# Nanobody substitutions against PTS glucose transporter subunit IIA

The target is PTS glucose transporter subunit IIA from Clostridioides.

Target sequence: MFKKLFSKNKNEEVKSNYIKGILQSPLTGKVLSITDVPDDAFSSKMLGDGIAIEPQEGVVSSPVDGEVIQVFLPSKHAICIKSEDGLEILIHIGLDTVKMNGDGFEVLVNAGDKVYCGQKLIRFNLEKIKKSVKSVITPIVITNSYDIDRVEILRTGDICIGEDLMKVYK

Starting nanobody, numbered sequentially like the target: QVQLQESGGGLVQAGGSLRLSCAASGNVSDIYVSGWYRQAPGKEREFVAGIRGGATRYADSVKGRFTISRDNAKNTVYLQMNSLKPEDTAVYYCAAISRYTVEMYWGQGTQVTVSS

In silico complex, binder last:
Amino acid sequence: MFKKLFSKNKNEEVKSNYIKGILQSPLTGKVLSITDVPDDAFSSKMLGDGIAIEPQEGVVSSPVDGEVIQVFLPSKHAICIKSEDGLEILIHIGLDTVKMNGDGFEVLVNAGDKVYCGQKLIRFNLEKIKKSVKSVITPIVITNSYDIDRVEILRTGDICIGEDLMKVYK
Amino acid sequence: QVQLQESGGGLVQAGGSLRLSCAASGNVSDIYVSGWYRQAPGKEREFVAGIRGGATRYADSVKGRFTISRDNAKNTVYLQMNSLKPEDTAVYYCAAISRYTVEMYWGQGTQVTVSS
């Protein structure tokens, strides 16, 4: 059982349940292989190894404890997080969503912010994205994966934010 | 915008070598990852090799035979192809991905034909 221990009855202590190398799902939805993403940059793993999720809810949460490296502005469609253990993780909401110019996206964090596993990062209007672009499929890729051995998928089918999604082997 | 121009394709005998070049122009500072794809007749386009900074990746089918490299001064990415096989016959495409939009730029492609 993996539980997010964000706050207990102690006012002065916040603890994360992040386990190094194990990424929690940043989205609630249906898990897909990265090779099934209909976009060559992701499906070929040129951007890195990873996984994809077809979201059922309009929230992206941090899969790790770490730091926001980049918020893609003004489009707000993607975010890059560096984990405490050095993984650089790109979460790219939908495909071709840069063309929406930020419409339907609300960023809750800034570049340089420290983030904890499960912390909400971006809210998005799922129905608006469905009407605006061909795909809501959301790749989650490790962009510095040239130095890793492999990624193990920990869950198939439906997944919720906070459940273990994948394990990275260095 | 980024423009990519391939060169160096041609006809080569099995066992031979060929070097492809991909010159980038325009907003070249936007490029995050560069790489090569190929498409054989009747097949889907497939990843060949990628480079990000100094780190490289290769498809299993070309590992040990092909080498990707980059000349930052010339904004040019190279694909050195050694020990070529008839199965390597394809149109080879240079590709680059924008750091800011995660959009993919493509070259026009260059034909490589490996005769048996």

All structures and outcomes here are computed predictions, and none is a laboratory measurement.

## V33I, G35K and G50V

Together, V33I, G35K and G50V are predicted to destabilize the complex severely. In the starting nanobody, V33 of CDR1 rests against M46 in a target loop, G35 grazes the same methionine, and G50 of CDR2 grazes the target's Y146. All three substitutions add bulk, so crowding is plausible, but the variant has no reliable docking position to inspect. The starting sequence remains the working design.

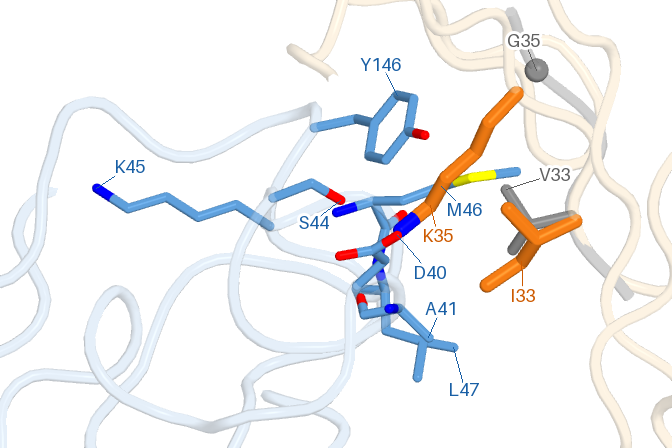
G35K and V33I overlaid on the earlier design's pose near target S44, M46 and L47, with old side chains gray, new ones orange and target residues blue. Each close-up shows one of several predicted models, with close polar atoms joined by dashes; a bond that most other predictions lack is treated as absent in the text.

## A55K, T101D and V102L

The combination A55K, T101D and V102L is predicted to stabilize the complex and becomes the working design. In CDR2, K55 keeps alanine's contact with target Y146 and adds a salt bridge to the neighboring D147. In CDR3, L102 retains target F72, L90 and H92, a largely nonpolar patch, but gives up F42 and L47. D101 only skims target H77 and V98, whereas threonine lay against V98. The nanobody's F47 also loses its contact with target M46. The new charge pair is an attractive explanation, though no substitution is isolated.

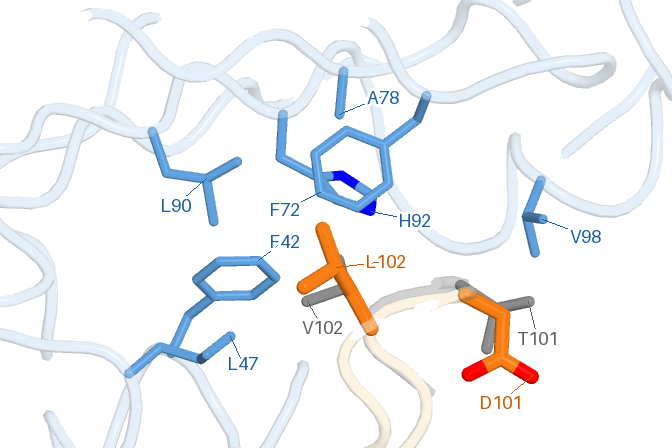
V102L and T101D with target F42, L47, F72, L90, H92 and V98.

## G35K

On its own, G35K brings a large predicted loss of stability and is dropped. The model cannot place this variant with confidence. Glycine sits just within reach of target M46, and I suspect a long, charged side chain has nowhere to go beside that methionine. This substitution could be enough to explain the first variant's result.

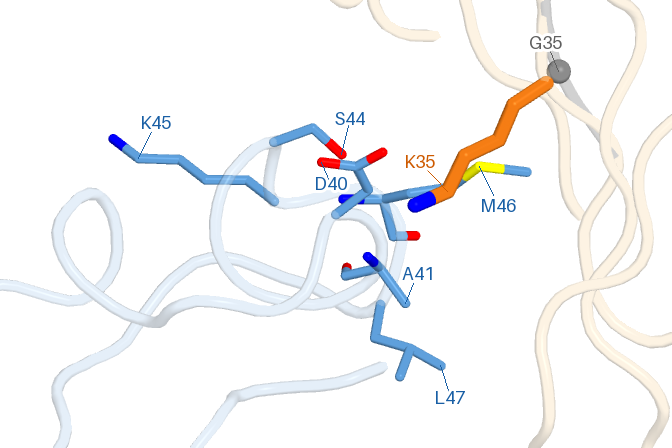
G35K overlaid on the earlier design's pose, near target S44, K45, M46 and L47.

## V33T

V33T is predicted to stabilize the complex, and it joins the working design. Threonine has nearly the shape of valine and still lies against target M46, now with a hydroxyl in place of one methyl. Elsewhere, the nanobody's Y32 loses its hydrogen bond to target T143, and its R52 loses a salt bridge to target E88. These contacts do not explain the gain.

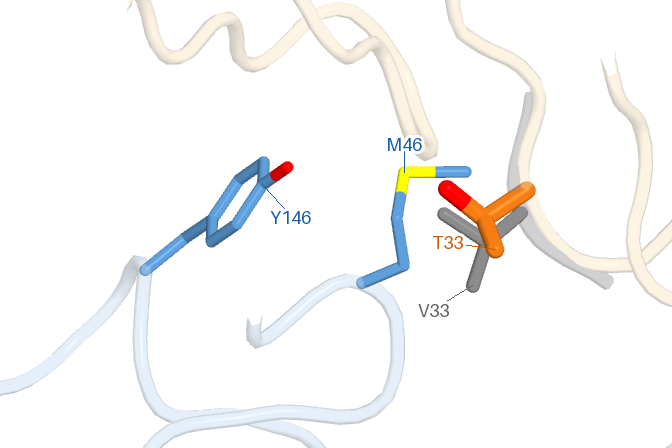
V33T beside target M46 and Y146.

## G35L

With G35L, predicted stability falls sharply, so glycine stays. Leucine makes fuller contact with target M46, and the nanobody's R52 and R57 also pick up contacts with that residue. However, framework Y37 loses its hydrogen bond to target S44 and its packing against both S44 and M46. Since lysine also fares badly here, size is the likelier problem than charge: a side chain at 35 seems to disturb how the target loop sits.

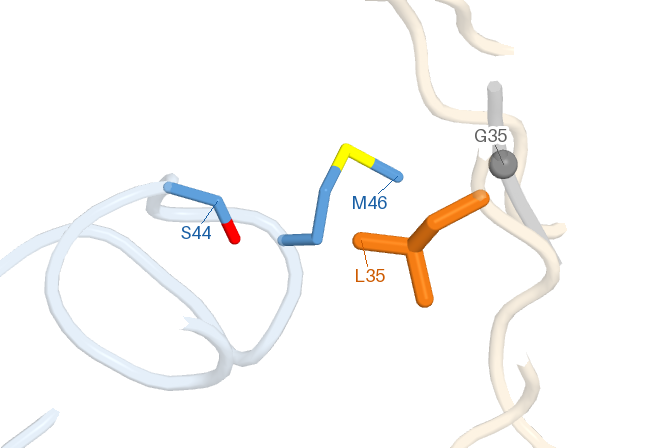
G35L next to target S44 and M46.

## I97L, D101H and M104G

Changing CDR3 with I97L, D101H and M104G is predicted to destabilize the complex greatly, and the variant is set aside. It yields no dependable binding geometry. In the working design, I97 touches target A41, M46 and L47, M104 covers D40, A41 and M46, and D101 is peripheral. Reshaping one hydrophobic side chain while removing the other probably undermines this shared patch, though their effects cannot be separated.

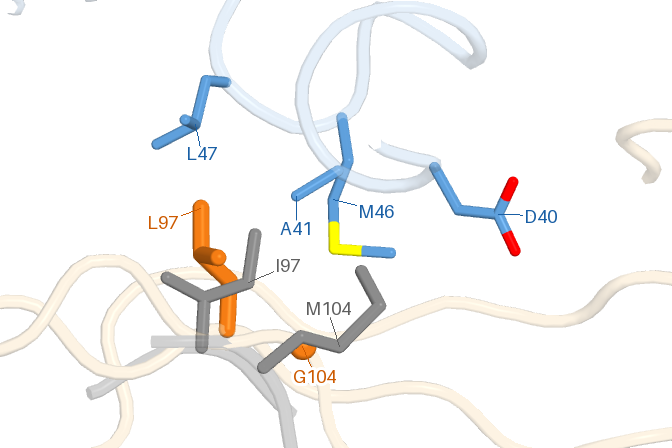
I97L and M104G with target D40, A41, M46 and L47.

## R52D, R99S and L102Q

The variant carrying R52D, R99S and L102Q is also far less stable in the prediction and is not kept. Its placement is too uncertain to read new contacts. Beforehand, the nanobody's R52 hydrogen-bonds to the backbone of target T143, R99 brushes Q70 and F72, and L102 sits against F72, L90 and H92. Aspartate lacks arginine's reach and hydrogen-bond donors, while glutamine brings a polar amide to a largely nonpolar patch. Either could be costly.

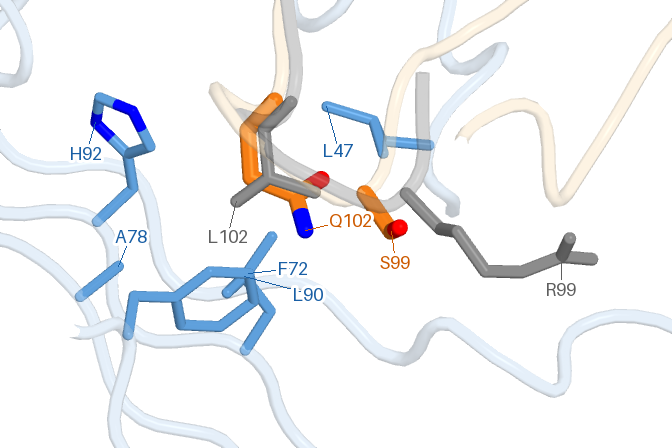
L102Q and R99S with target L47, F72, A78, L90 and H92.

## T33V, K55G and L102V

T33V, K55G and L102V together are predicted to destabilize the complex markedly, leaving the working design unchanged. G55 loses the salt bridge to target D147 and most of the contact with Y146, while V102 keeps target F72 and L90 but misses H92. The nanobody's M104 and W106 both lose target D40. V33 still meets target M46, and the Y32 hydrogen bond to target T143 and the R52 salt bridge to target E88 return. Evidently those two bonds do not offset the losses.

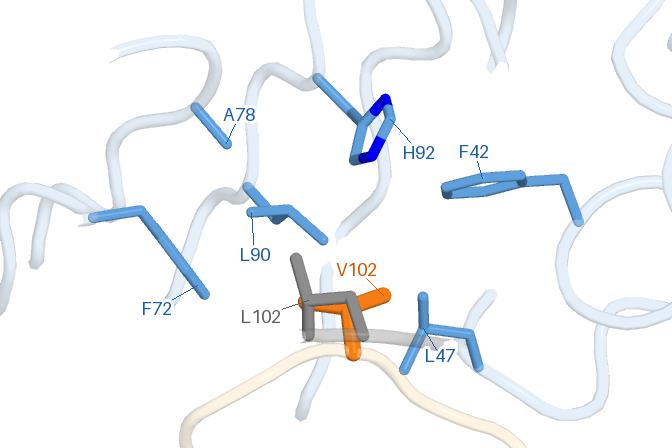
L102V among target F42, L47, F72, A78, L90 and H92.

## G35Y, K55W and Y100F

A steep drop in predicted stability follows G35Y, K55W and Y100F, and none is carried forward. No trustworthy arrangement of the two chains emerges. Tyrosine puts a ring beside target M46 where leucine and lysine already fare badly, and tryptophan cannot replace lysine's salt bridge to target D147. The nanobody's Y100 only grazes target F72, so losing its hydroxyl seems the least likely cause.

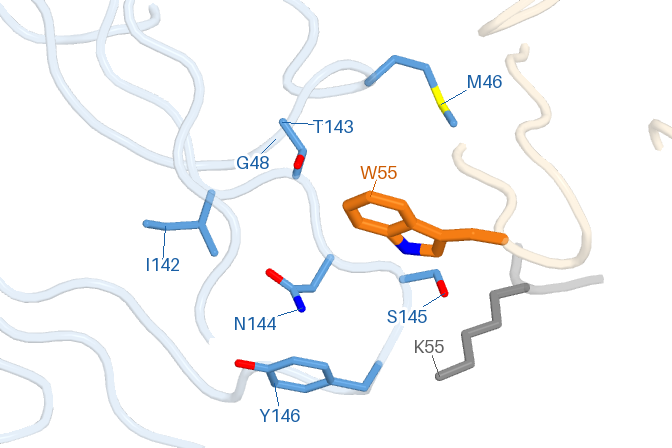
K55W near target T143, N144, S145 and Y146.

## E103D

E103D is predicted to destabilize the complex strongly, so glutamate is retained. E103 in CDR3 lies against target V98, despite being close to the like-charged D96. Aspartate, one methylene shorter, makes no consistent contact with the target, and the nanobody's F47 loses target S44 as well. My reading is that reaching V98 is worth more than escaping the nearby negative charge.

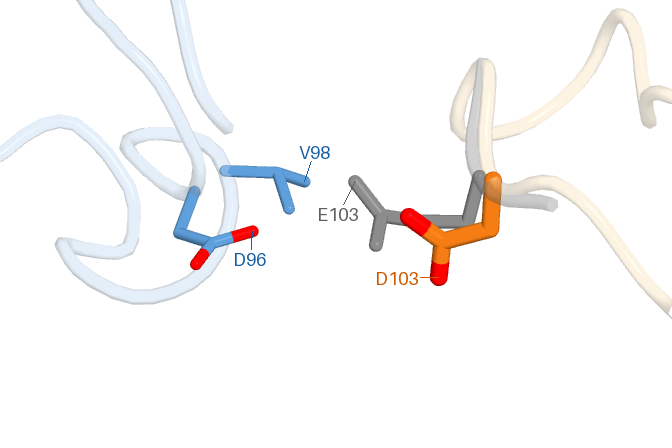
E103D with target D96 and V98.

## T33F, R52A and L102M

Combining T33F, R52A and L102M lowers predicted stability by a wide margin, and the variant is discarded. F33 still meets target M46, but A52 loses the hydrogen bond to the target's T143 backbone, and M102 holds target F72 and L90 without H92. The nanobody's R57 gains contact with M46, while its Y37 and I97 both lose it, and Y37 no longer nestles against target S44. The larger ring at 33 may displace the methionine, but it is only one of three suspects.

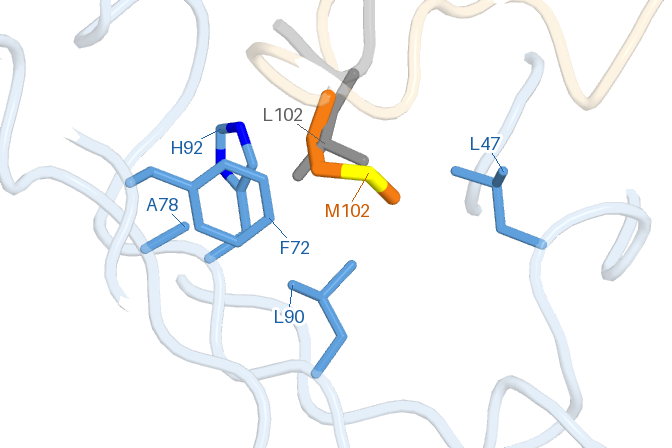
L102M with target L47, F72, A78, L90 and H92.

## Y32V

Y32V is predicted to destabilize the complex, and tyrosine stays. Its ring in CDR1 lies against target L47, whereas valine has no persistent contact with the target. The nanobody's T33 gains a hydrogen bond to the backbone of target M46, which apparently does not make up for uncovering the leucine.

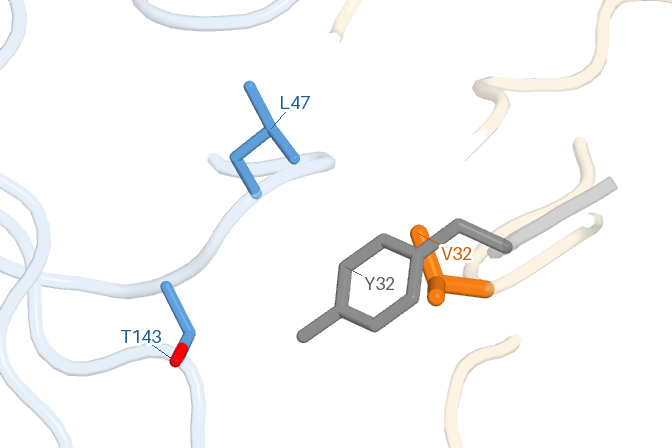
Y32V near target L47 and T143.

## G50V

Taken alone, G50V reduces predicted stability and is not adopted. Glycine is only just in touch with target M46 and Y146, and valine presses against both. The added contact looks favorable, so the contacts alone do not explain the loss. Perhaps the two target side chains need the room that glycine leaves.

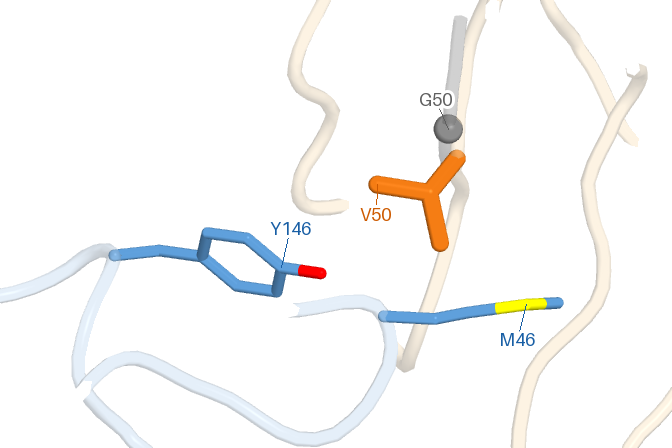
G50V with target M46 and Y146.

## T33W, R52L and L102W

The set T33W, R52L and L102W is predicted to be heavily destabilizing and is left behind. The model finds no convincing way to dock it. Tryptophans replace a small residue against target M46 and a leucine fitted against target F72, L90 and H92, so both sites may be overfilled. Leucine at 52 also cannot supply arginine's side-chain hydrogen bond to the target's T143 backbone.

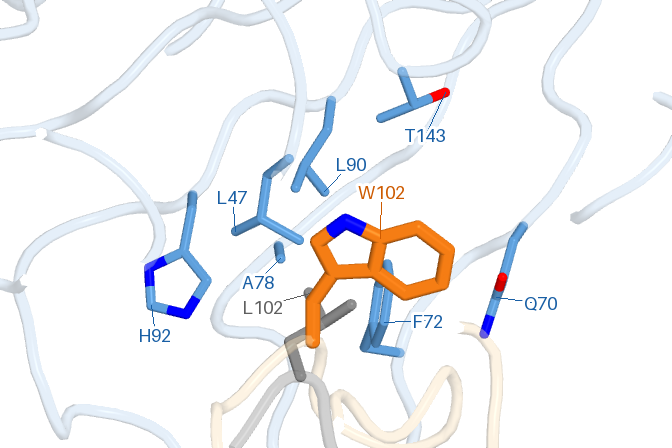
L102W amid target L47, Q70, F72, L90, H92 and T143.

## G54D, R99Q and Y100S

G54D, R99Q and Y100S together are predicted to stabilize the complex, and all three enter the working design. Position 54 in CDR2 has no lasting target contact as either residue. In CDR3, Q99 skims target Q70 and F72 as arginine did, and S100 skims F72 as tyrosine did. The one contact change is that the nanobody's Y37 loses target M46, which does not account for an improvement. Loop conformation or the more negative net charge might contribute.

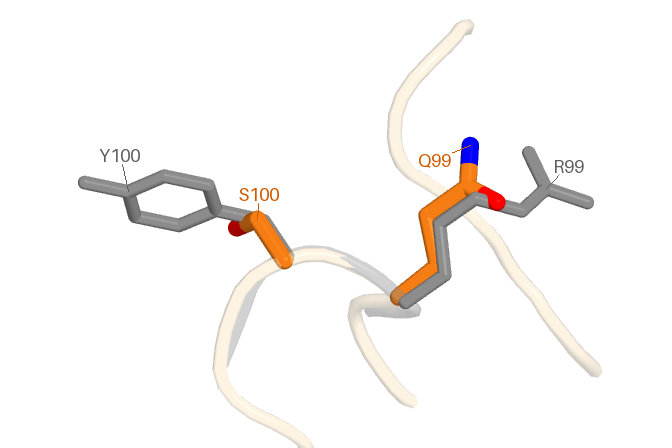
R99Q and Y100S, with no target residue close enough to be drawn.

## T33M, R57Q and I97L

Predicted stability declines greatly with T33M, R57Q and I97L, so the working design stands. R57 in CDR2 hydrogen-bonds to the backbone of target S44 and K45 and lies along K45 and Y146, while glutamine keeps only the K45 bond. L97 retains target L47 but loses A41 and M46, suggesting that isoleucine's branching fits better. M33 still touches target M46, and the nanobody's Y37 regains it, but Y32 loses target L47. The cost may be spread over several of these changes.

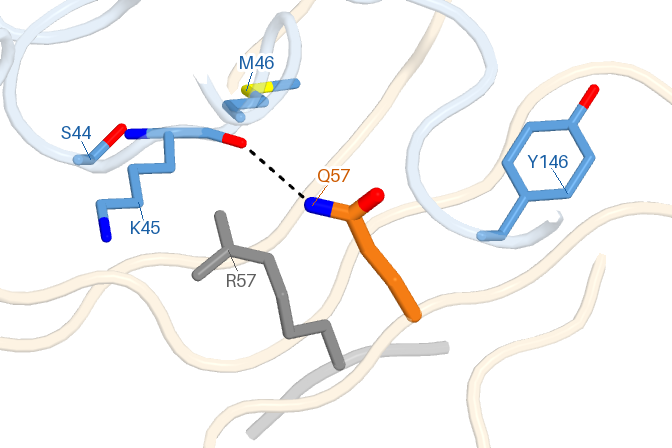
R57Q with target S44, K45, M46 and Y146.

## G50P

G50P is predicted to destabilize the complex and is not retained. Proline leans on target Y146 but gives up glycine's light touch on M46, while the nanobody's Y37 recovers contact with that methionine. Proline restricts the backbone, but valine is also unfavorable here, so the simplest inference is that this position prefers glycine's small size or flexibility.

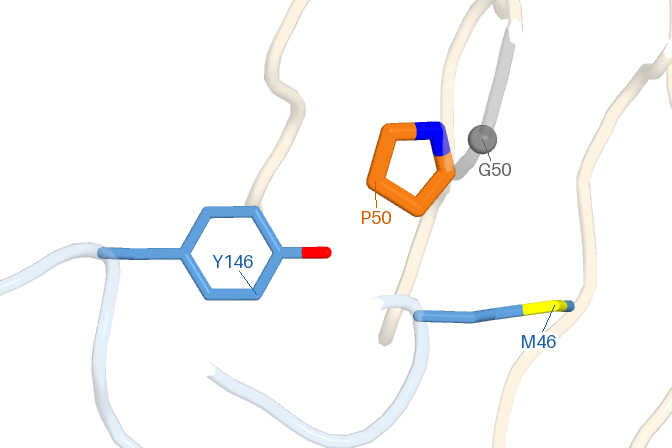
G50P beside target M46 and Y146.

## Y32H, T56Y and I97T

For Y32H, T56Y and I97T, the prediction is a large destabilization, and the working design is kept. H32 preserves the contact with target L47, and Y56, like threonine, only brushes target Y146. T97 holds target M46 and L47 but loses A41. The nanobody's F47 loses target S44, and its E103 loses target V98, as happened with E103D. New contacts from T33 and Y37 to target M46, and from L102 to target L47, do not compensate. A smaller, polar residue at 97 is a plausible but unproven cause.

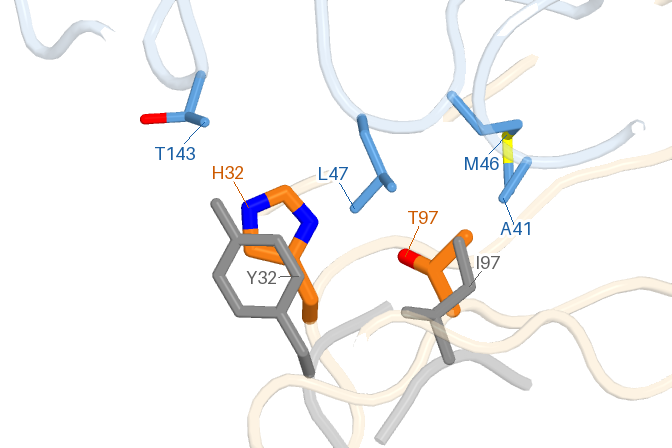
I97T and Y32H with target A41, M46, L47 and T143.

## The resulting design and what the target wants

The best design overall carries V33T, G54D, A55K, R99Q, Y100S, T101D and V102L. Its complex is predicted to be far more stable than the starting one, with a confidently modelled interface.

Final sequence: QVQLQESGGGLVQAGGSLRLSCAASGNVSDIYTSGWYRQAPGKEREFVAGIRGDKTRYADSVKGRFTISRDNAKNTVYLQMNSLKPEDTAVYYCAAISQSDLEMYWGQGTQVTVSS

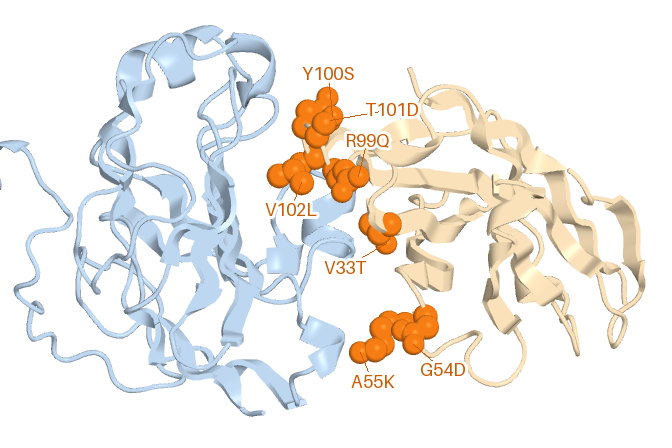
The whole final complex, with the target pale blue, the nanobody pale orange and side chains that differ from the start as orange spheres.

The predictions favor a close but uncrowded fit around target M46 and L47. On the nanobody, that means a ring at 32, a small threonine at 33, and hydrophobic F47, I97 and M104, with glycines at 35 and 50 leaving room. Framework residues take part too: Y37 hydrogen-bonds to target S44, and R45 and W106 meet target D40, the arginine through a salt bridge.

In CDR2, the favored side chains are long and basic. R52 and R57 bond to the target backbone, and K55 pairs with target D147, with all three lying against Y146. In CDR3, the predictions favor leucine at 102 for target F72, L90 and H92, and glutamate's length at 103 to reach target V98. The preferences at 52, 55, 57, 97, 102 and 104 are less certain, because those positions change only in combinations. Peripheral positions 54 and 99 to 101 accept polar or acidic residues.

The predictions argue most clearly against adding side chains at 35 or 50, replacing the ring at 32 with valine, and shortening 103. Large residues at 33 also appear only in less stable variants. Against this target, an extra contact is not expected to help if it displaces those already holding the M46 loop.